# Shaping a nanobody against an acyl carrier protein

The target is the acyl carrier protein of Pseudomonas fluorescens: MSGRGLMTRELIQKRVITVLGSHDKIPPEKLTLDSHFANDLGLNSLDVVEVMLAMEDEFGFEISDADAERLMCPSDIVQYIYDKEDIF

The starting nanobody, numbered sequentially along its chain like the target, is: EVQLVESGGGLVQAGGSLRLSCAASGFTFPPLFMTWYRQAPGKEREWVAAILLSGSTEYADSVKGRFTISRDNSKNTVYLQMNSLKPEDTAVYYCNVLGRGSGVPLSDYWGQGTQVTVSS

Predicted structure:
């Protein structure tokens, strides 16, 4: 993704939602920034792993298992990515 | 084919109101993320407001309390109700839709823009 300037929270939100909206088990009409992956969107443990791997691919970094366990909804992922992009 | 049709721009006096519309068609699913951006002369395009398929909304601080984004999912149309308009709201307003057309991945689509001019 060379050539991108400073990534805003809004751009991160769009990319996160794009990745999630592409997942065949996520109902798009239930997808909000605060939808709990398991409780609201119905994802099992393997689905959540697939989501985290897709995020790594989209944003080009690895998410540790410890960090992934704390990311329960799209806004958690957005904040996590925002904090990483803000450092660099 | 995916199409975005914007309308509602124009010239208005400060303190007035306008309602922008963007009708989206050609998507295989209802658009997930519908957004308004604006770009004033000599400035970078800035985000204004967004609405998700679920109805969840976000606003830029500069427009909170004055602008309201809404959508009609049966028509795949997003609206921006702009009240208490100020000269600094003068810009070309762009509709952006995050969606999926036939045979393509989820992508961003942009309208051509509609001019909003607020005179003092």
């Amino acid at each position: 993704m060379s050539g991108r300037g400073l990534m805003t929270r809004e751009l991160i939100q769009k990319r996160v939602i794009t990745v999630l909206g592409s997942h065949d088990k996520i109902p798009p009409e239930k997808l909000t920034l605060d939808s709990h992956f398991a409780n609201d969107l119905g994802l099992n443990s393997l689905d959540v792993v697939e989501v985290m791997l897709a995020m790594e691919d989209e944003f080009g970094f690895e998410i540790s298992d410890a960090d992934a366990e704390r990311l329960m909804c799209p806004s958690d992922i957005v904040q996590y990515i925002y904090d990483k992009e803000d450092i660099f | 084919e995916v199409q975005l049709v914007e309308s509602g721009g124009g010239l208005v006096q400060a303190g007035g109101s306008l309602r922008l519309s963007c009708a989206a068609s050609g998507f295989t699913f209802p658009p997930l993320f519908m957004t308004w951006y604006r770009q004033a002369p000599g400035k970078e395009r800035e985000w204004v407001a967004a609405i998700l398929l679920s109805g969840s909304t976000e606003y830029a601080d500069s427009v909170k309390g004055r602008f309201t984004i809404s959508r009609d999912n049966s028509k795949n149309t997003v609206y921006l109700q702009m009240n208490s308009l100020k000269p600094e709201d003068t810009a070309v307003y762009y509709c952006n839709v995050l969606g999926r057309g036939s045979g393509v991945p989820l992508s961003d689509y942009w309208g051509q823009g509609t001019q909003v001019t607020v005179s003092s």

All structures and outcomes here are computed predictions, not measurements, and real binding may differ.

## Step 1: L32Y and L106H

The pair L32Y, in CDR1, and L106H, in CDR3, appears detrimental to predicted binding. Both swaps replace a leucine with a more polar aromatic ring. Neither the starting nanobody nor the variant is placed reliably on the target, so there are no trustworthy contacts to explain the difference. The starting sequence remains the working design.

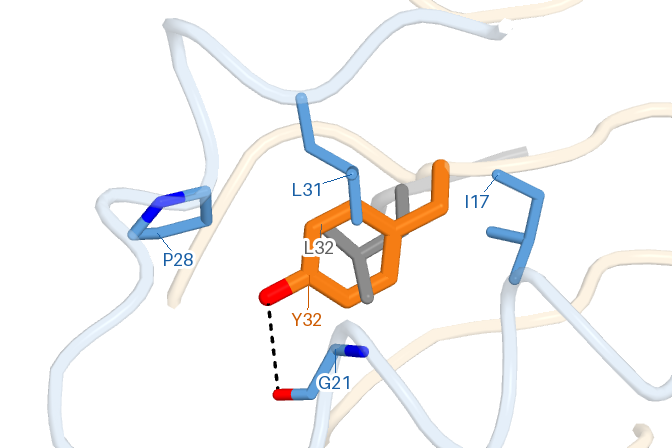
L32Y near target I17, G21, P28 and L31, with the old side chain in gray, the new one in orange and target residues in blue. Throughout, dashed lines are the polar contacts of just the one model drawn; the text follows the consensus of the predictions, so the two can differ.

## Step 2: F33Y

F33Y, in CDR1, is a probable improvement on the target. With phenylalanine here the binding position is uncertain; with tyrosine a defined interface emerges. The ring rests against target K14 and I17, and the residue forms a hydrogen bond with target Q13, all on one helix.

Tyrosine differs from phenylalanine only by a hydroxyl group. A reasonable inference is that this group supplies a directional anchor while the ring covers nonpolar surface. Y33 enters the working design.

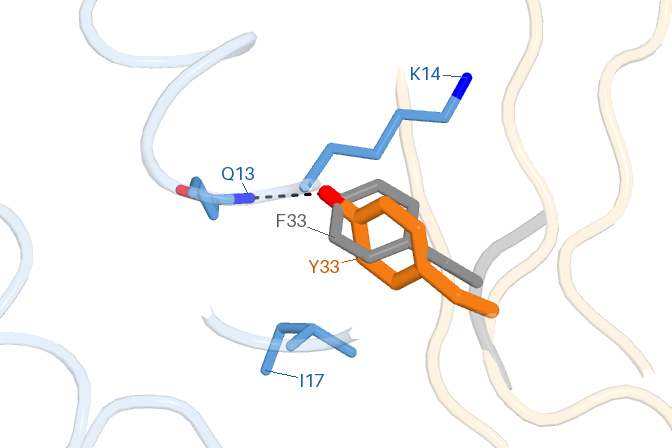
F33Y beside target Q13, K14 and I17.

## Step 3: N96R and D108L

Computationally, the binder carrying the CDR3 swaps N96R and D108L binds far less favorably than the working design. Before the swaps, binder N96 forms a hydrogen bond with target K14, and binder D108 forms a salt bridge with the same lysine. Afterward, the complex cannot be modelled with confidence.

Arginine brings a positive charge toward the lysine, while leucine removes its negative partner. Either could be damaging, and this step cannot separate them. Both are discarded.

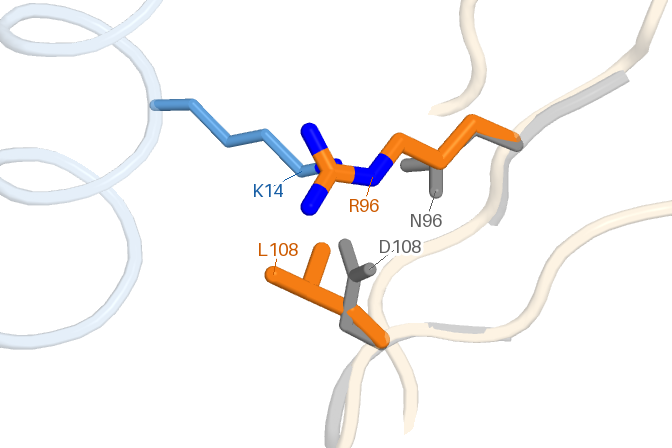
N96R and D108L near target K14, with the variant laid onto the earlier design's pose.

## Step 4: D108E

Carrying D108E, the binder is expected to attach about as firmly as the working design. Glutamate preserves the salt bridge that aspartate makes with target K14, and its longer side chain also lies against the lysine. Binder Y37 gains a hydrogen bond to K14 as well.

The added contacts bring no clear gain, which suggests that an acid of either length serves here. The working design keeps D108.

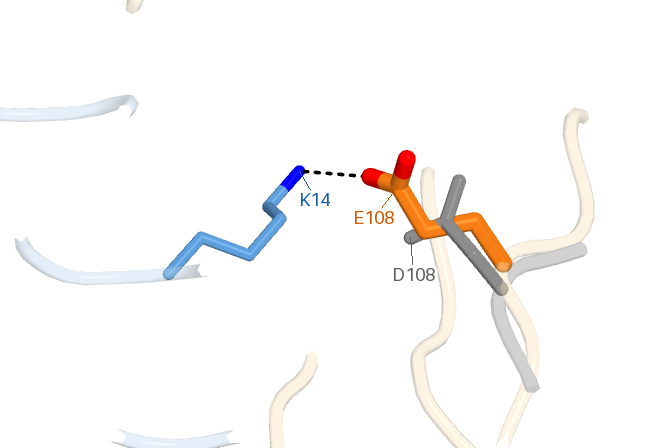
D108E beside target K14.

## Step 5: T35I and S54A

Together, T35I in CDR1 and S54A in CDR2 appear beneficial to predicted binding. Binder T35 has no consistent contact with the target, whereas isoleucine reaches target K14. Lysine has a long hydrocarbon stem below its charged tip, so a nonpolar neighbor can suit it.

At binder position 54, serine's hydrogen bond to the backbone of target L31 gives way to alanine touching target K30. Elsewhere, binder E58 gains a hydrogen bond to target Q13, and binder L52 loses contact with target L31. Neither swap can take the credit alone, and both are carried forward.

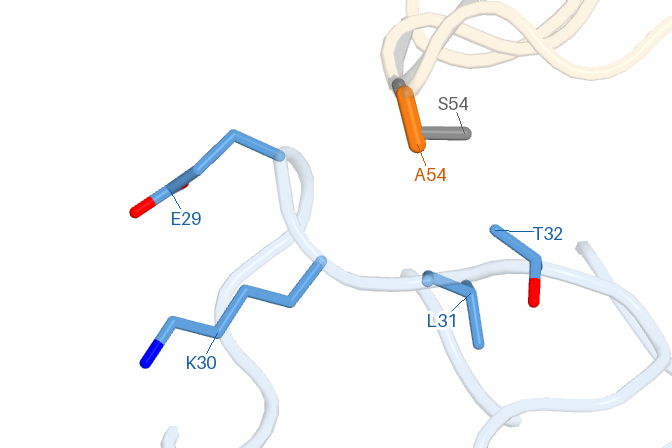
S54A near target E29, K30, L31 and T32.

## Step 6: I35L and N96S

I35L in CDR1 with N96S in CDR3 is a probable impairment, and a large one. In the working design both positions meet target K14, I35 through nonpolar contact and N96 through a hydrogen bond. The variant has no dependable placement.

The swaps look conservative, but leucine branches farther from the backbone than isoleucine, and serine has less reach than asparagine. The fit around the lysine may be sensitive to either difference. Neither is kept.

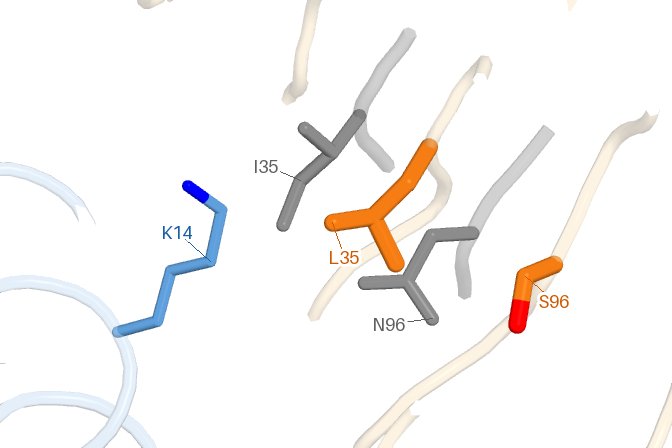
I35L and N96S near target K14.

## Step 7: L53H

In the calculation, the binder carrying L53H in CDR2 fares much worse than the working design. Binder L53 sits against target P28 and E29, on a short helical stretch. With histidine, the binding position becomes uncertain.

Leucine's branched hydrocarbon can nestle against a proline ring and the stem of a glutamate. A flat, more polar ring plausibly matches that surface poorly. L53 stays.

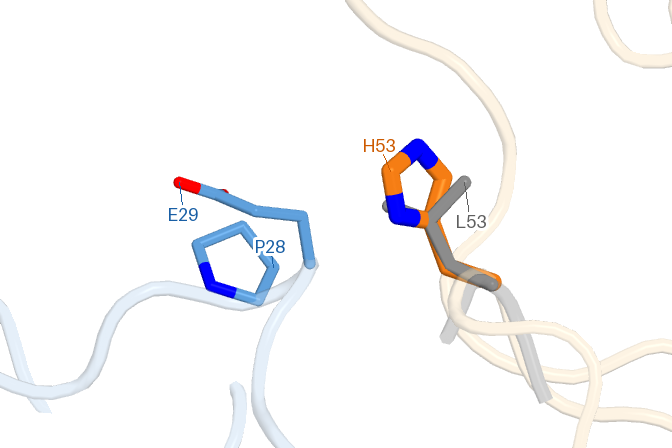
L53H near target P28 and E29, with the variant laid onto the earlier design's pose.

## Step 8: L52F and G99P

Carrying L52F in CDR2 and G99P in CDR3, the binder is predicted to attach much less firmly. Binder L52 spans target I17 on the helix and target T32 in a loop, while binder G99 makes no lasting contact. The variant yields no reliable complex.

Phenylalanine may be too bulky for the space leucine fills. Proline could also do harm without touching the target, since it restricts the backbone where glycine allows freedom. The cause is unresolved, and both swaps are dropped.

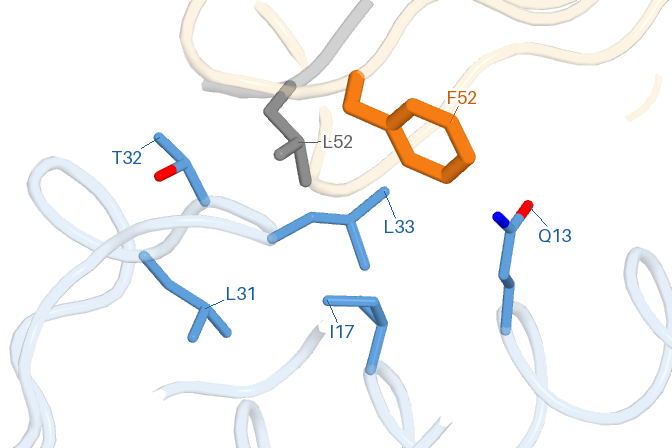
L52F among target Q13, I17, L31, T32 and L33.

## Step 9: L52G

L52G appears severely detrimental to predicted binding. Glycine removes the side chain that touches target I17 and T32, and the nanobody no longer settles into a clear position.

Because this swap is made alone, it shows that binder position 52 matters to the prediction. The likely reasons are an unfilled nonpolar space and perhaps a looser CDR2. The working design retains L52.

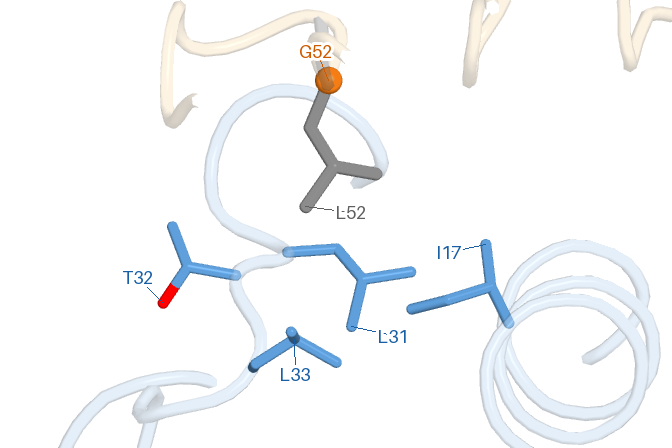
L52G near target I17, L31, T32 and L33, with the variant laid onto the earlier design's pose.

## Step 10: E58F and L98V

E58F in CDR2 with L98V in CDR3 is a probable improvement of large size. Binder E58 touches target L33 and forms a hydrogen bond with target Q13. Phenylalanine gives up that bond but keeps the contact with L33, offering a nonpolar partner to a nonpolar residue.

At binder position 98, leucine touches target I17 and T18, while the smaller valine touches K14 and T18. Binder D108 now also lies against K14, in addition to its salt bridge. The nanobody may be seating more snugly on the helix, although this step cannot divide the credit. Both swaps join the working design.

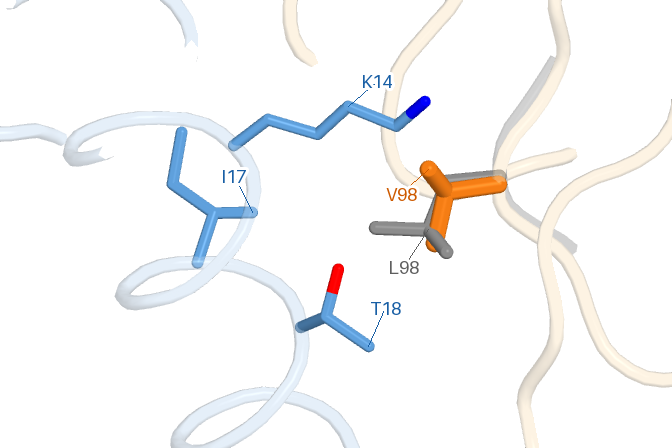
L98V beside target K14, I17 and T18.

## Step 11: L53F

Computationally, the binder carrying L53F binds far less favorably than the working design. Phenylalanine still touches target P28 and E29, just as leucine does. The losses occur elsewhere: binder F29 leaves target P28, binder L32 leaves target L31, and binder D108 loses its close packing with target K14.

A swap can therefore keep its own contacts while disturbing others, perhaps because the larger ring shifts the whole nanobody. Histidine also fares badly here, so shape seems to matter beyond polarity. L53 is retained.

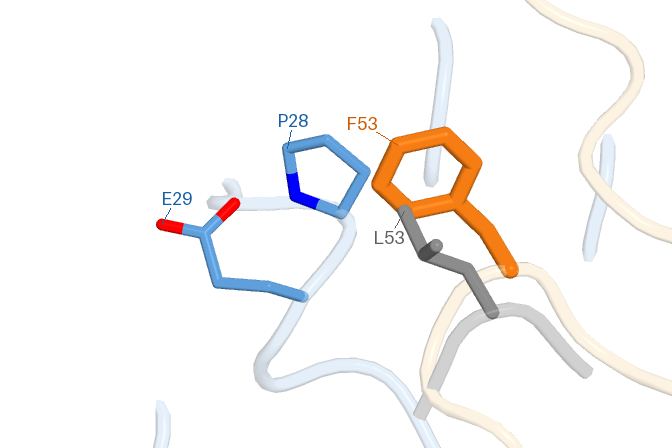
L53F beside target P28 and E29.

## Step 12: S56N and N96P

With S56N in CDR2 and N96P in CDR3, the binder is expected to hold the target much less firmly. Binder S56 only grazes target T32, whereas binder N96 supplies a hydrogen bond to target K14. The variant's placement is too uncertain to read contacts from.

Proline lacks asparagine's side-chain amide and may distort the base of CDR3. That makes it the likelier culprit, though S56N cannot be cleared. The working design is unchanged.

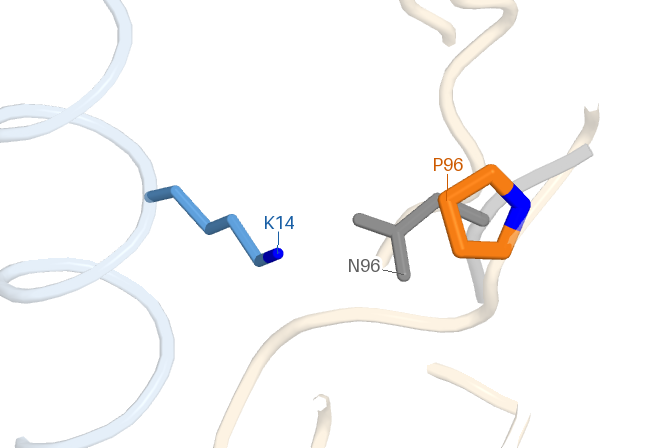
N96P near target K14, with the variant laid onto the earlier design's pose.

## Step 13: L52Q and N96S

The combination of L52Q and N96S appears strongly detrimental to predicted binding, and no well-defined complex remains. Glutamine puts a polar amide where binder L52 meets target I17 and T32. Serine shortens the side chain that reaches target K14.

Every variant that replaces binder N96 has lost heavily, but each also carries another swap, so the case for asparagine is suggestive only. Both original residues stay.

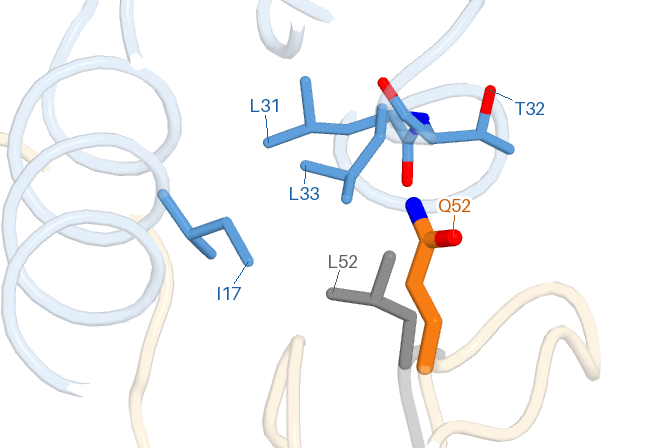
L52Q near target I17, L31, T32 and L33, with the variant laid onto the earlier design's pose.

## Step 14: F58E

F58E, which restores the original CDR2 residue, is a probable impairment. Glutamate still touches target L33, but its earlier hydrogen bond to target Q13 does not return, and binder L32 loses contact with target L31.

This reversal isolates one half of step 10: with V98 present, phenylalanine is predicted to outperform glutamate. Its ring presumably covers the target's leucine better than a charged side chain can. F58 remains in the working design.

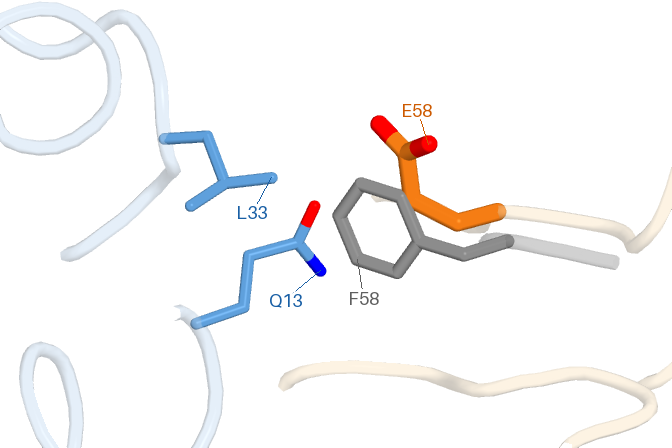
F58E near target Q13 and L33.

## Step 15: I35Y and L106Q

As modelled, the binder carrying I35Y in CDR1 and L106Q in CDR3 compares very poorly with the working design. Binder I35 lies against target K14, and binder L106 covers target T18 and G21 farther along the helix. After the swaps, no convincing arrangement is found.

Tyrosine may crowd the lysine's surroundings. Glutamine may be too polar for the shallow surface at G21, where the absence of a side chain lets a leucine approach closely. The effects cannot be separated, and neither swap is adopted.

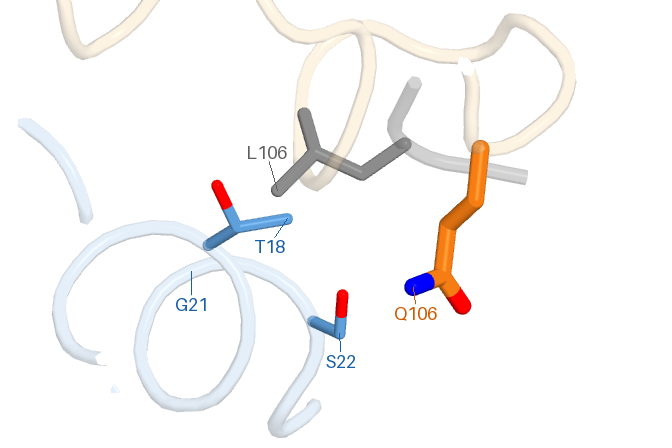
L106Q near target T18, G21 and S22.

## Step 16: L32V

Carrying L32V in CDR1, the binder is predicted to attach far less firmly. Binder L32 touches target I17, P28 and L31, linking the helix to the stretch that follows it. With valine, the binding position is no longer clear.

Valine is also nonpolar, but it is shorter and branches next to the backbone, so it probably cannot span this patch. The tyrosine of step 1, although paired with another swap, is consistent with a need for leucine's particular shape. L32 stays.

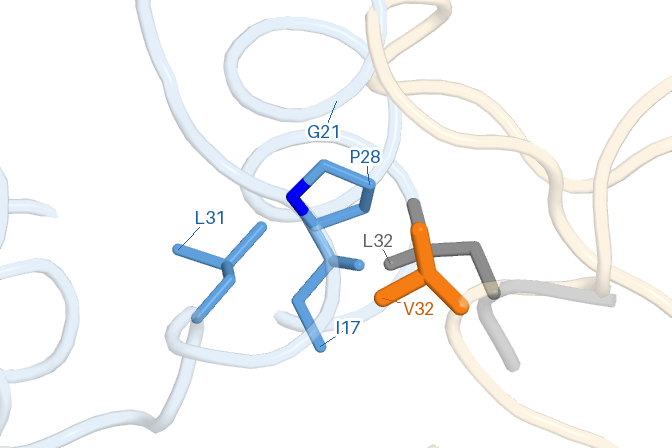
L32V near target I17, G21, P28 and L31.

## The resulting design

The best design overall comes from step 10 and carries F33Y, T35I, S54A, E58F and L98V. It is predicted to bind far better than the starting nanobody, with a confidently modelled interface.

Its sequence is: EVQLVESGGGLVQAGGSLRLSCAASGFTFPPLYMIWYRQAPGKEREWVAAILLAGSTFYADSVKGRFTISRDNSKNTVYLQMNSLKPEDTAVYYCNVVGRGSGVPLSDYWGQGTQVTVSS

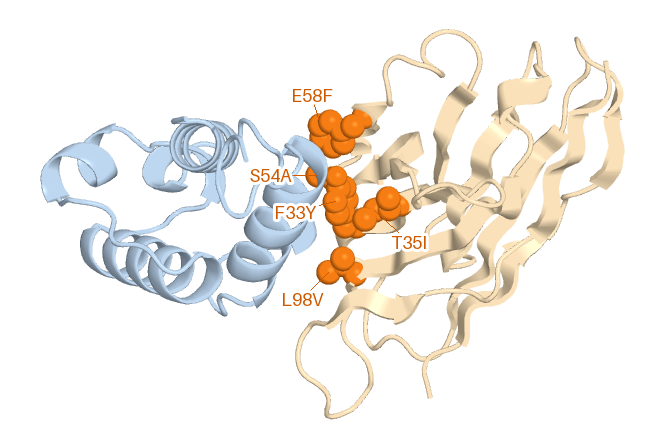
The whole final complex, with the target in pale blue, the binder in pale orange and the side chains that differ from the start as orange spheres.

## What this target wants from a binder

Around target K14, the predictions favor partners for both parts of the lysine. Binder N96 and an acid at position 108, either aspartate or glutamate, complement its charged tip, while binder Y33, I35 and V98 offer nonpolar surface to its stem. Tyrosine at position 33 also provides the hydrogen bond to target Q13.

Elsewhere they favor well-fitted nonpolar side chains. Binder L32 meets target I17, P28 and L31, binder L52 meets target I17 and T32, and binder L53 meets target P28 and E29. Phenylalanine at binder position 58 suits target L33. Binder L106 covers target T18 and G21, binder F29 touches target P28, and framework W47 touches target E10, though none of these is tested alone.

The clearest things to avoid are shortening binder L32 or L52, putting a ring at position 53, and returning glutamate to position 58. Paired swaps also caution against disturbing the partners of target K14 or placing proline in CDR3. Being hydrophobic is not enough: the predictions favor side chains whose length and branching match the surface they meet.